The starting design is a 123-residue nanobody against a DUF1874 domain-containing protein from Methylovulum psychrotolerans.

Target sequence: MCAQKPLTYIINSPILTNYGIWSFDGPLSVEAAKTFLADSFISAVGHTATAQFLSQLLGISISANRVQITLAPGDRALVLCLKTRLQEGRVLNAEEMAVIPYEIGLITRRQ

Starting nanobody: QVQLVESGGGLVQAGGSLRLSCAASGSDIEDANLGWYRQAPGKERELVAAITSDGSTNYADSVKGRFTISRDNAKNTVYLQMNSLKPEDTAVYYCNFEVFFDFSGGILTVDYWGKGTPVTVSS

Predicted starting complex, target first:
């Protein structure tokens, strides 16, 4: 069985799709996140506004890409995690968006 | 940082036409819902016209048949063509940029507003 090269993703949600052994590490600094994506990566961020926000935050060109992904053992994904609960249907203004707490996390599928 | 700049307002005689423009920077309008609102002195801000990311439009009853909203994603701009203007159309007109972010397994909706462009329709 061929060893599979680990893939690196940037995603919009820390949703696990398969049972297995996973790690969820963080919070990462912006610089650590930039280093993590410095090689090749795959975007699975579905909205252009999200991709543009992440691109400005990380100083790396990230495109929107509406795809379903499945992480294989060894694969890793960077994810932006909101650190607050938002009511369903709530609409924020620009000032509220500017101060919304978030952190950058790293999901790794171990097995 | 998202910024919206309206232009094209001014003084016009009743029956005349104006075309408002709203240029966006700091975010692409392609996936956003766009709108024009207006506020006359002493009144609440009201919706005039909206256009969704898929191109569906909605108009206030008071402007149907006279106003047309359109979007130009390549220029990152939304327009309001105002024809057959009436004195009751006098207001400050604001563009609105409703942006959707897909964070944390859900959709985060953020409203951005321009500073407004005044329109005065004289009789």
């Amino acid at each position: 069985m061929c060893a599979q090269k680990p893939l690196t993703y940037i995603i919009n949600s820390p949703i696990l799709t398969n049972y297995g052994i996973w790690s969820f590490d963080g919070p990462l600094s912006v610089e650590a996140a930039k280093t993590f994506l410095a090689d090749s990566f795959i975007s699975a961020v579905g909205h252009t506004a999200t991709a543009q926000f992440l691109s400005q935050l990380l100083g790396i060109s990230i495109s929107a890409n509406r795809v379903q992904i499945t992480l294989a053992p060894g694969d890793r994904a960077l994810v932006l995690c909101l650190k607050t609960r938002l009511q369903e249907g709530r609409v924020l203004n620009a000032e509220e968006m500017a101060v919304i707490p978030y952190e950058i996390g790293l999901i790794t599928r171990r097995q | 940082q998202v910024q919206l700049v309206e232009s094209g307002g001014g003084l016009v005689q009743a029956g005349g036409s104006l075309r408002l423009s709203c240029a966006a920077s700091g975010s692409d309008i392609e996936d956003a819902n766009l709108g024009w609102y207006r506020q006359a002195p002493g009144k609440e801000r009201e919706l005039v016209a909206a256009i969704t990311s898929d191109g569906s439009t909605n108009y206030a009853d008071s402007v149907k048949g006279r106003f047309t909203i359109s979007r130009d994603n390549a220029k990152n701009t939304v327009y309001l063509q105002m024809n057959s203007l009436k004195p009751e159309d006098t207001a400050v007109y604001y563009c609105n940029f409703e942006v959707f972010f897909d964070f944390s397994g859900g959709i985060l909706t953020v409203d951005y507003w321009g500073k407004g462009t005044p329109v005065t329709v004289s009789s």

Numbering runs sequentially along each chain, without an antibody scheme. The nanobody sits mainly on CDR3, whose Phe101, Phe103, Leu108 and Val110 cover a hydrophobic patch including target Phe53, Leu82, Leu92 and Met97. In CDR1, Asp31 hydrogen-bonds to target Thr48 and forms a salt bridge with target Arg66.

All structures and binding outcomes here are computed, not measured. Each step makes substitutions in the parent, the best design so far, and is compared with it.

## Step 1

Is the D102G, G106Q, D111E variant affinity-enhancing, affinity-reducing or neutral?

Prediction: Roughly neutral, so the parent stays. Gly102 gives up aspartate's contacts with target Asn12, Gly46 and His47, keeping a backbone hydrogen bond to Thr50. Gln106 gains hydrogen bonds to the target backbone at Thr84 and Leu86, while Glu111 repeats aspartate's contacts. Gains and losses may cancel, or each may matter little.

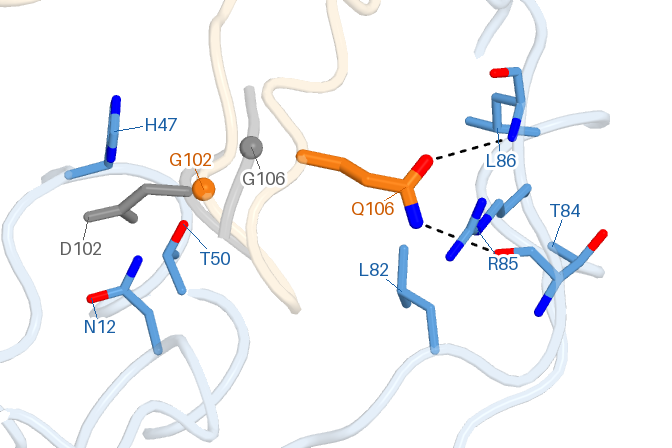
D102G and G106Q near target Asn12, His47, Thr50, Thr84 and Leu86, with old side chains gray, new ones orange and target residues blue. In every panel, a dashed line is a polar contact in that particular model; the text counts only contacts that most of the models share.

## Step 2

What happens to binding with S27R and S104T?

Prediction: Binding decreases. Binder position 27 only grazes the target with either residue. Thr104 reaches target Pro14 and bonds to the Leu80 backbone, but loses serine's bonds to Asn12 and Leu82. Neighboring Gly105 also loses its bond to target Ser13. Threonine's branch near the backbone may unsettle this turn.

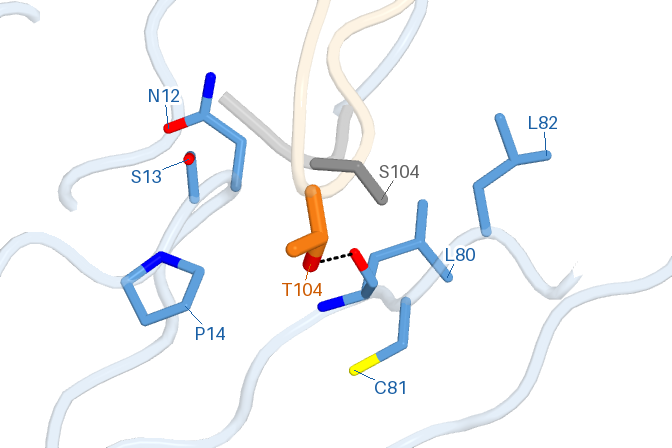
S104T beside target Asn12, Pro14, Leu80 and Leu82.

## Step 3

Is the S104L, D111E variant better, worse or the same as the parent?

Prediction: Better, and it becomes the parent. Leu104 packs against target Pro14, Phe24 and Cys81, and its backbone pairs with Asn12, Leu80 and Leu82. It appears to fill a nonpolar recess that serine is too small to occupy. Glu111 keeps the old contacts with target Val91 and Leu92, making leucine the likelier contributor.

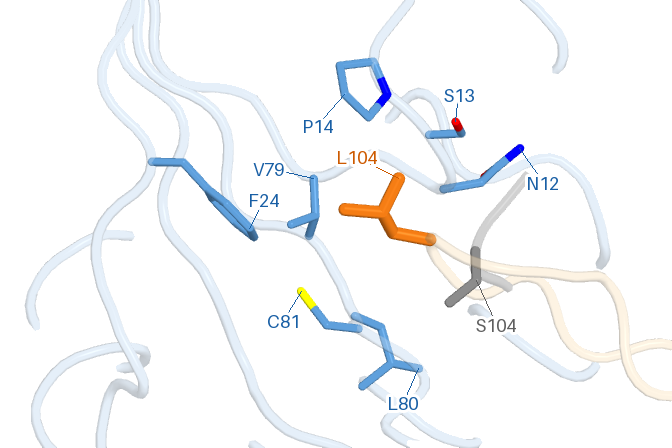
S104L among target Asn12, Pro14, Phe24, Leu80 and Cys81.

## Step 4

Do D31T and D102N enhance affinity, reduce it or leave it unchanged?

Prediction: They sharply reduce it, and no reliable binding pose emerges. In the parent, Asp31 engages target Thr48 and Arg66, while Asp102 hydrogen-bonds to His47 and Thr50. Both substitutions remove a negative charge, and threonine cannot form the salt bridge, but their effects cannot be separated.

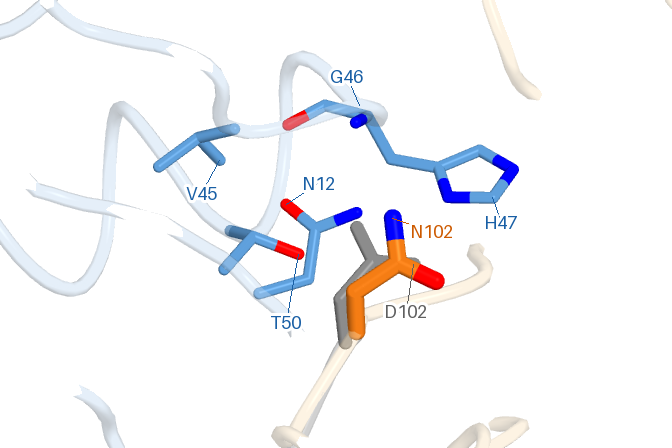
D102N laid onto the parent's pose near target Asn12, His47 and Thr50.

## Step 5

How does binding respond to F103G and L108V?

Prediction: Binding drops steeply, and the complex cannot be modelled with confidence. The parent's Phe103 contacts target Leu80, Leu82, Met97 and Tyr102, and its Leu108 covers Leu82, Leu86, Met97 and Ile100. Removing the ring and shortening the leucine probably hollows out this shared hydrophobic core.

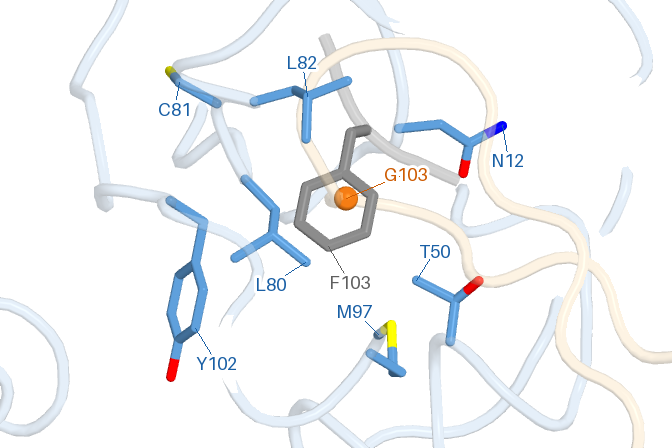
F103G overlaid on the parent's pose among target Leu80, Leu82, Met97 and Tyr102.

## Step 6

With E30L and L108A, is the variant better, worse or the same?

Prediction: Worse. Glu30 hardly meets the target, and leucine there finds no lasting contact. Ala108 merely brushes target Leu86 and Leu92, giving up leucine's broad packing. That loss is the likelier cause, and new CDR1 hydrogen bonds to target Thr48 and Gln52 do not appear to offset it.

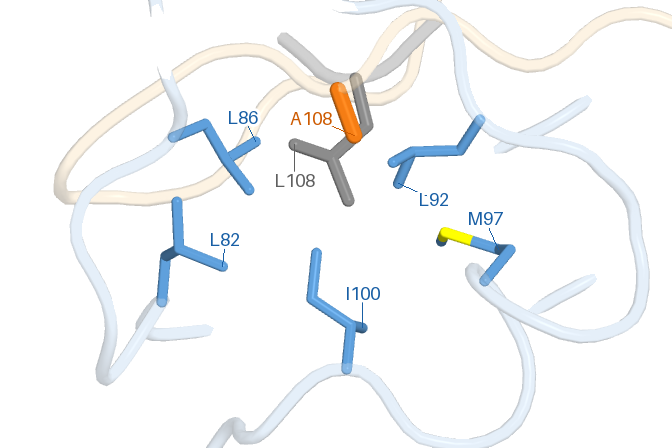
L108A facing target Leu82, Leu86, Leu92, Met97 and Ile100.

## Step 7

Is the D28F, E30R, Y112F combination affinity-enhancing, affinity-reducing or neutral?

Prediction: Strongly affinity-reducing, with no dependable pose. The parent's Asp28 contacts target Thr48 and Gln52, Glu30 grazes Thr48, and Tyr112 rests on Ala94. A bulky ring and a charge reversal may suit the polar edge of the site poorly, though these modest contacts do not explain so large a loss.

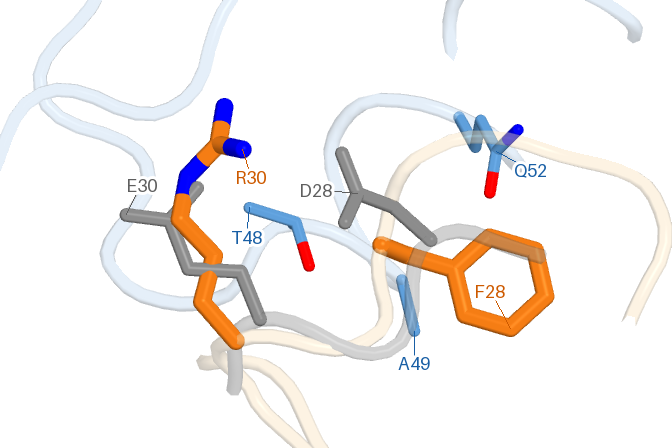
D28F and E30R placed on the parent's pose near target Thr48, Ala49 and Gln52.

## Step 8

What do D28N, V99I and F101D do to binding?

Prediction: Binding falls greatly, and the pose becomes uncertain. D28N and V99I are conservative changes beside target Thr48 and Ala49. F101D puts a charge where a ring lay against target Ala49, Phe53 and Met97. Burying a carboxylate is costly, which makes this substitution the main suspect.

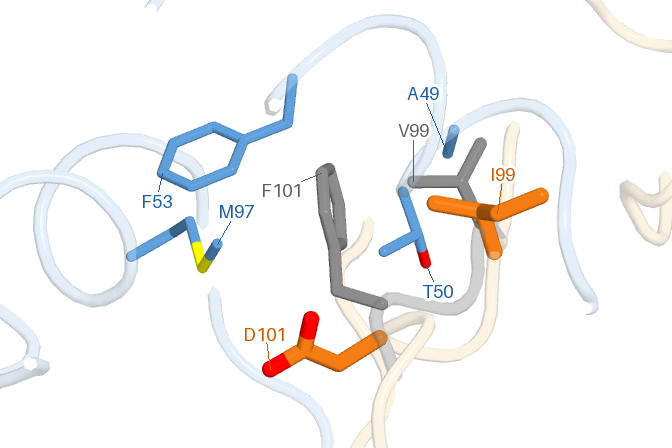
F101D and V99I laid onto the parent's pose beside target Ala49, Phe53 and Met97.

## Step 9

Is the F100Q, G105A variant better, worse or the same?

Prediction: Worse. Phe100 packs against target His47, which glutamine only skims, and binder Asp102 loses some hydrogen bonding to His47 and Thr50. Position 105 makes faint contact with target Leu82 either way. The ring may brace the loop, although alanine could also restrict its backbone.

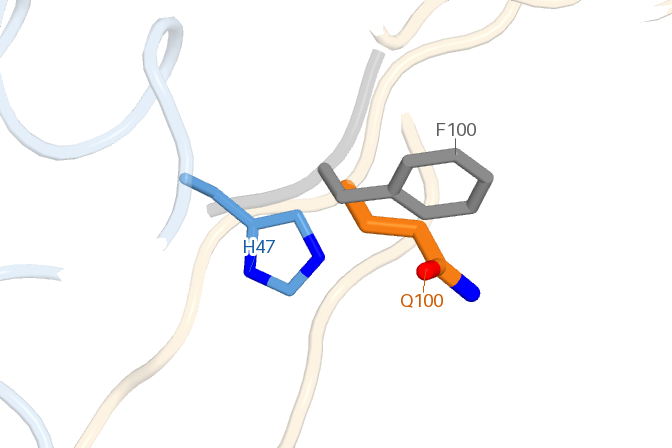
F100Q next to target His47.

## Step 10

Do F103I, L108I and T109W enhance affinity, reduce it or have no effect?

Prediction: They reduce it greatly, leaving no trustworthy pose. The isoleucines keep positions 103 and 108 hydrophobic but change the shapes presented to target Leu82 and Met97. Tryptophan adds bulk where Thr109 lies against target Val91 and pairs with the Leu92 backbone. Any of these could spoil the fit.

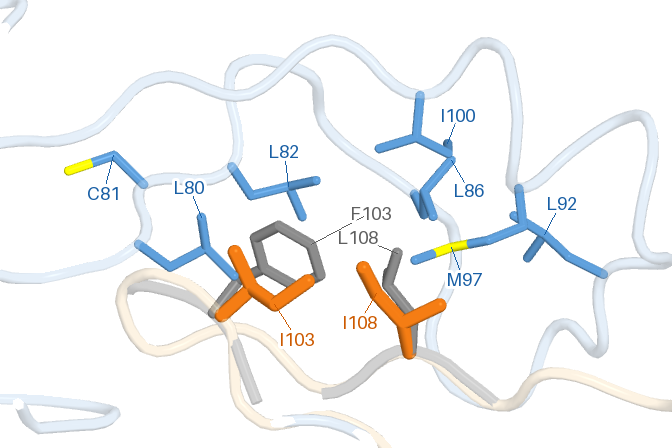
L108I and F103I overlaid on the parent's pose among target Leu80, Leu82, Leu86, Met97 and Ile100.

## Step 11

What happens to binding with L104S and E111T?

Prediction: Binding decreases. Returning to Ser104 forfeits the packing on target Pro14, Phe24 and Cys81 and the backbone pairing with Leu80. Thr111 retains glutamate's contacts with target Val91 and Leu92. This mirrors step 3 and supports the inference that filling the recess helps.

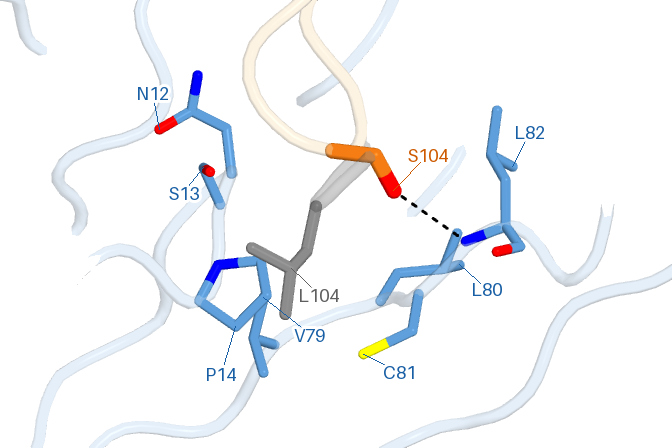
L104S beside target Asn12, Pro14, Leu80, Cys81 and Leu82.

## Step 12

Are D31R and L108G together better, worse or the same as the parent?

Prediction: Far worse, without a credible pose. Arginine brings positive charge to the position that pairs with target Arg66, inviting repulsion. Glycine removes the side chain covering target Leu82, Leu86, Met97 and Ile100. Both parts of the interface may suffer.

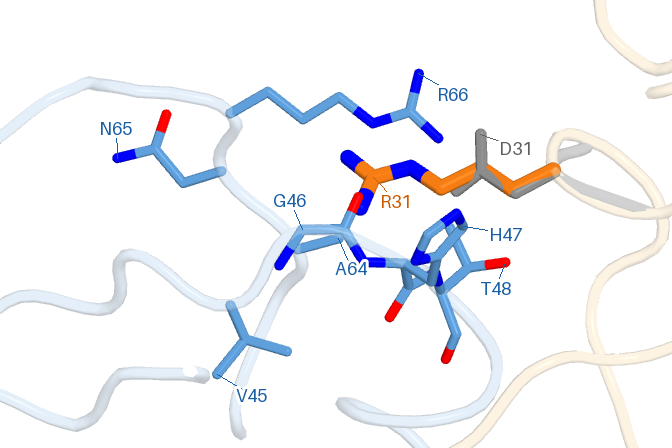
D31R placed on the parent's pose near target His47, Thr48 and Arg66.

## Step 13

Is the E98Q, V99Q, D102G variant affinity-enhancing, affinity-reducing or neutral?

Prediction: Affinity-enhancing, and all three substitutions pass into the new parent. Gln98 still grazes target Val91, and Gln99 packs on Ala49 as valine does. Gly102 keeps only the backbone bond to target Thr50, and CDR1 sheds some contacts, so the contacts do not explain the gain. Less negative charge or a freer turn might help, but D102G is also part of the neutral variant in step 1.

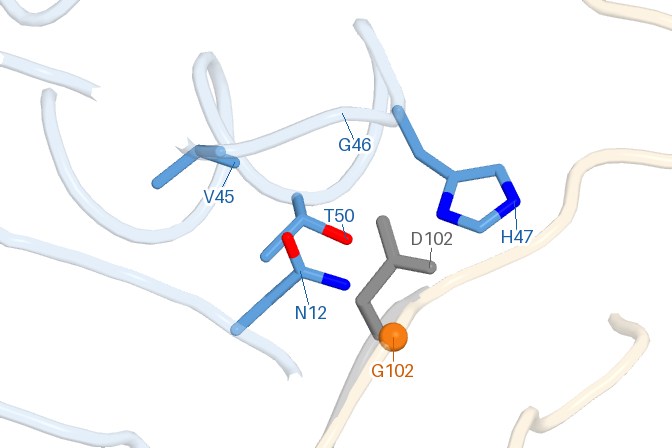
D102G near target Asn12, Gly46, His47 and Thr50.

## Step 14

How does binding respond to Q98N, Q99P and E111T?

Prediction: Binding drops sharply, and no pose is convincing. Gln98 has little target contact to lose, and Thr111 preserves its position's contacts in step 11. Suspicion therefore falls on proline, which replaces the glutamine against target Ala49 and may distort the base of CDR3.

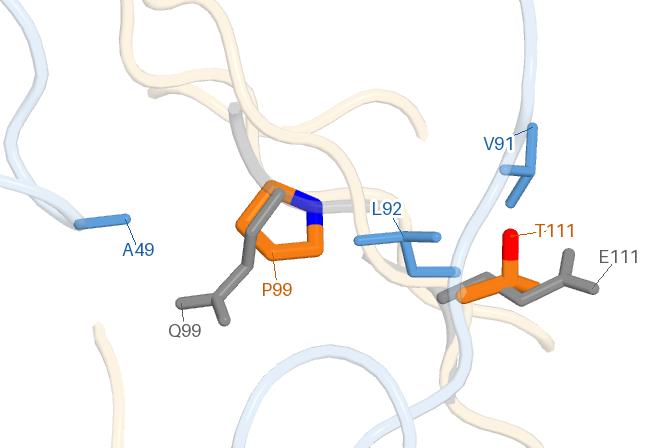
E111T and Q99P laid onto the parent's pose beside target Ala49, Val91 and Leu92.

## Step 15

Is the F101G, G102T, F103W variant better, worse or the same?

Prediction: Much worse, with the binding mode unresolved. Glycine removes the ring lying on target Ala49, Phe53 and Met97. Threonine adds a branch beside target Thr50, and tryptophan enlarges the ring against Leu80 and Leu82. A cavity next to crowding is plausible, but no single cause is isolated.

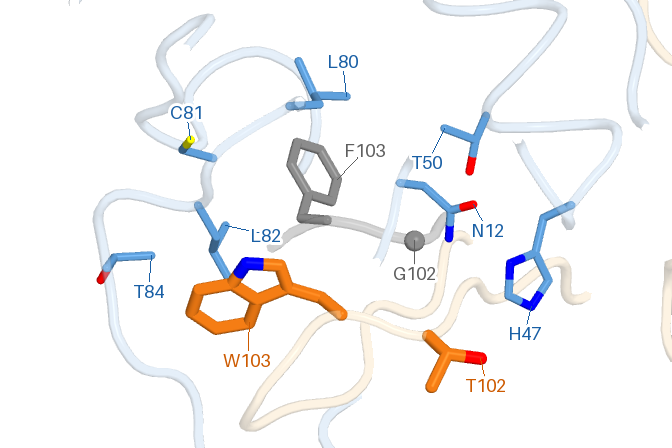
F103W and G102T overlaid on the parent's pose near target His47, Thr50, Leu80 and Leu82.

## Step 16

Do G102A, G105A and T109R enhance affinity, reduce it or leave it unchanged?

Prediction: They reduce it severely, and no reliable complex forms in the model. The alanines may limit the loop's flexibility near target Thr50 and Leu82. Arginine replaces the compact threonine on target Val91 and could be repelled by the target's neighboring Arg90.

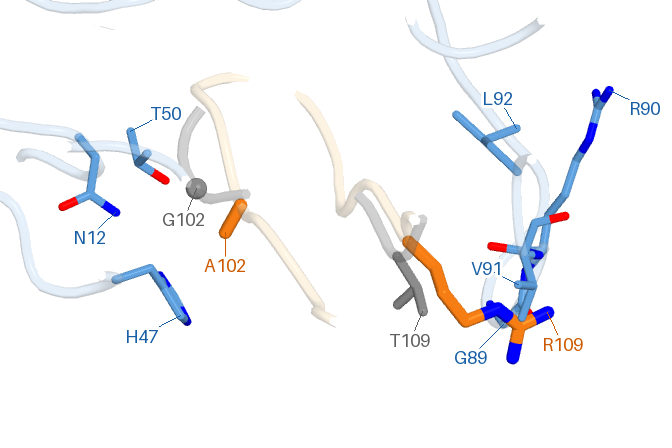
G102A and T109R placed on the parent's pose near target Thr50, Arg90, Val91 and Leu92.

## Step 17

What do T109F and E111T do to binding?

Prediction: Binding falls steeply, and the pose is again uncertain. In the parent, both positions pack on target Val91 and pair with the Leu92 backbone. Since the step 11 variant holds its pose with Thr111, a bulky ring disturbing this pairing is the likelier explanation.

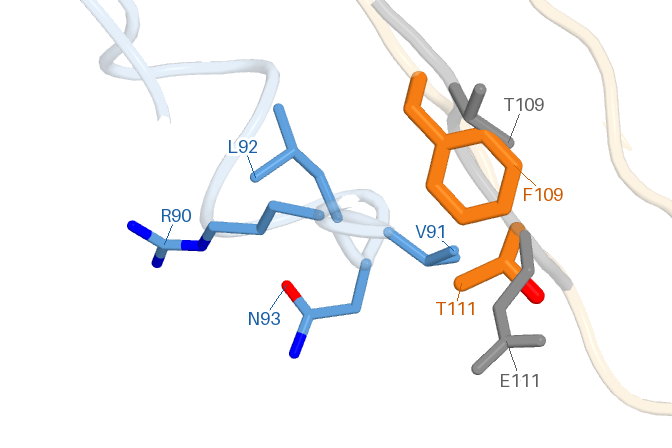
T109F and E111T laid onto the parent's pose along target Arg90, Val91, Leu92 and Asn93.

## What this target wants

The best design comes from step 13 and carries E98Q, V99Q, D102G, S104L and D111E. It is predicted to bind far better than the start, with moderate confidence in the modelled interface.

Final nanobody: QVQLVESGGGLVQAGGSLRLSCAASGSDIEDANLGWYRQAPGKERELVAAITSDGSTNYADSVKGRFTISRDNAKNTVYLQMNSLKPEDTAVYYCNFQQFFGFLGGILTVEYWGKGTPVTVSS

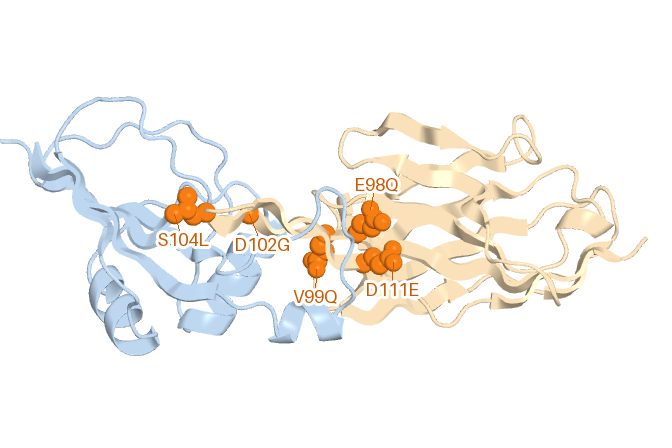
The whole final complex, with the target pale blue, the binder pale orange and side chains differing from the start as orange spheres.

The predictions favor a hydrophobic CDR3, with Phe101, Phe103 and Leu108 covering the patch around target Phe53, Leu82 and Met97, and Phe100 resting on target His47. At binder position 104 they favor leucine over serine or threonine, apparently to fill the recess by target Pro14, Phe24 and Cys81.

Around that core, they favor a compact Thr109 and backbone pairing from positions 109 and 111 to target Leu92. Asp31 stays hydrogen-bonded to target Thr48, although its salt bridge is absent from the final model. Glycine serves at position 102, alongside glutamines at 98 and 99.

Because every variant combines substitutions, the cautions are inferences. The predictions disfavor shrinking, reshaping or charging the core side chains, adding bulk at 109, replacing Asp31, and stiffening CDR3 with proline or by replacing its glycines with alanine.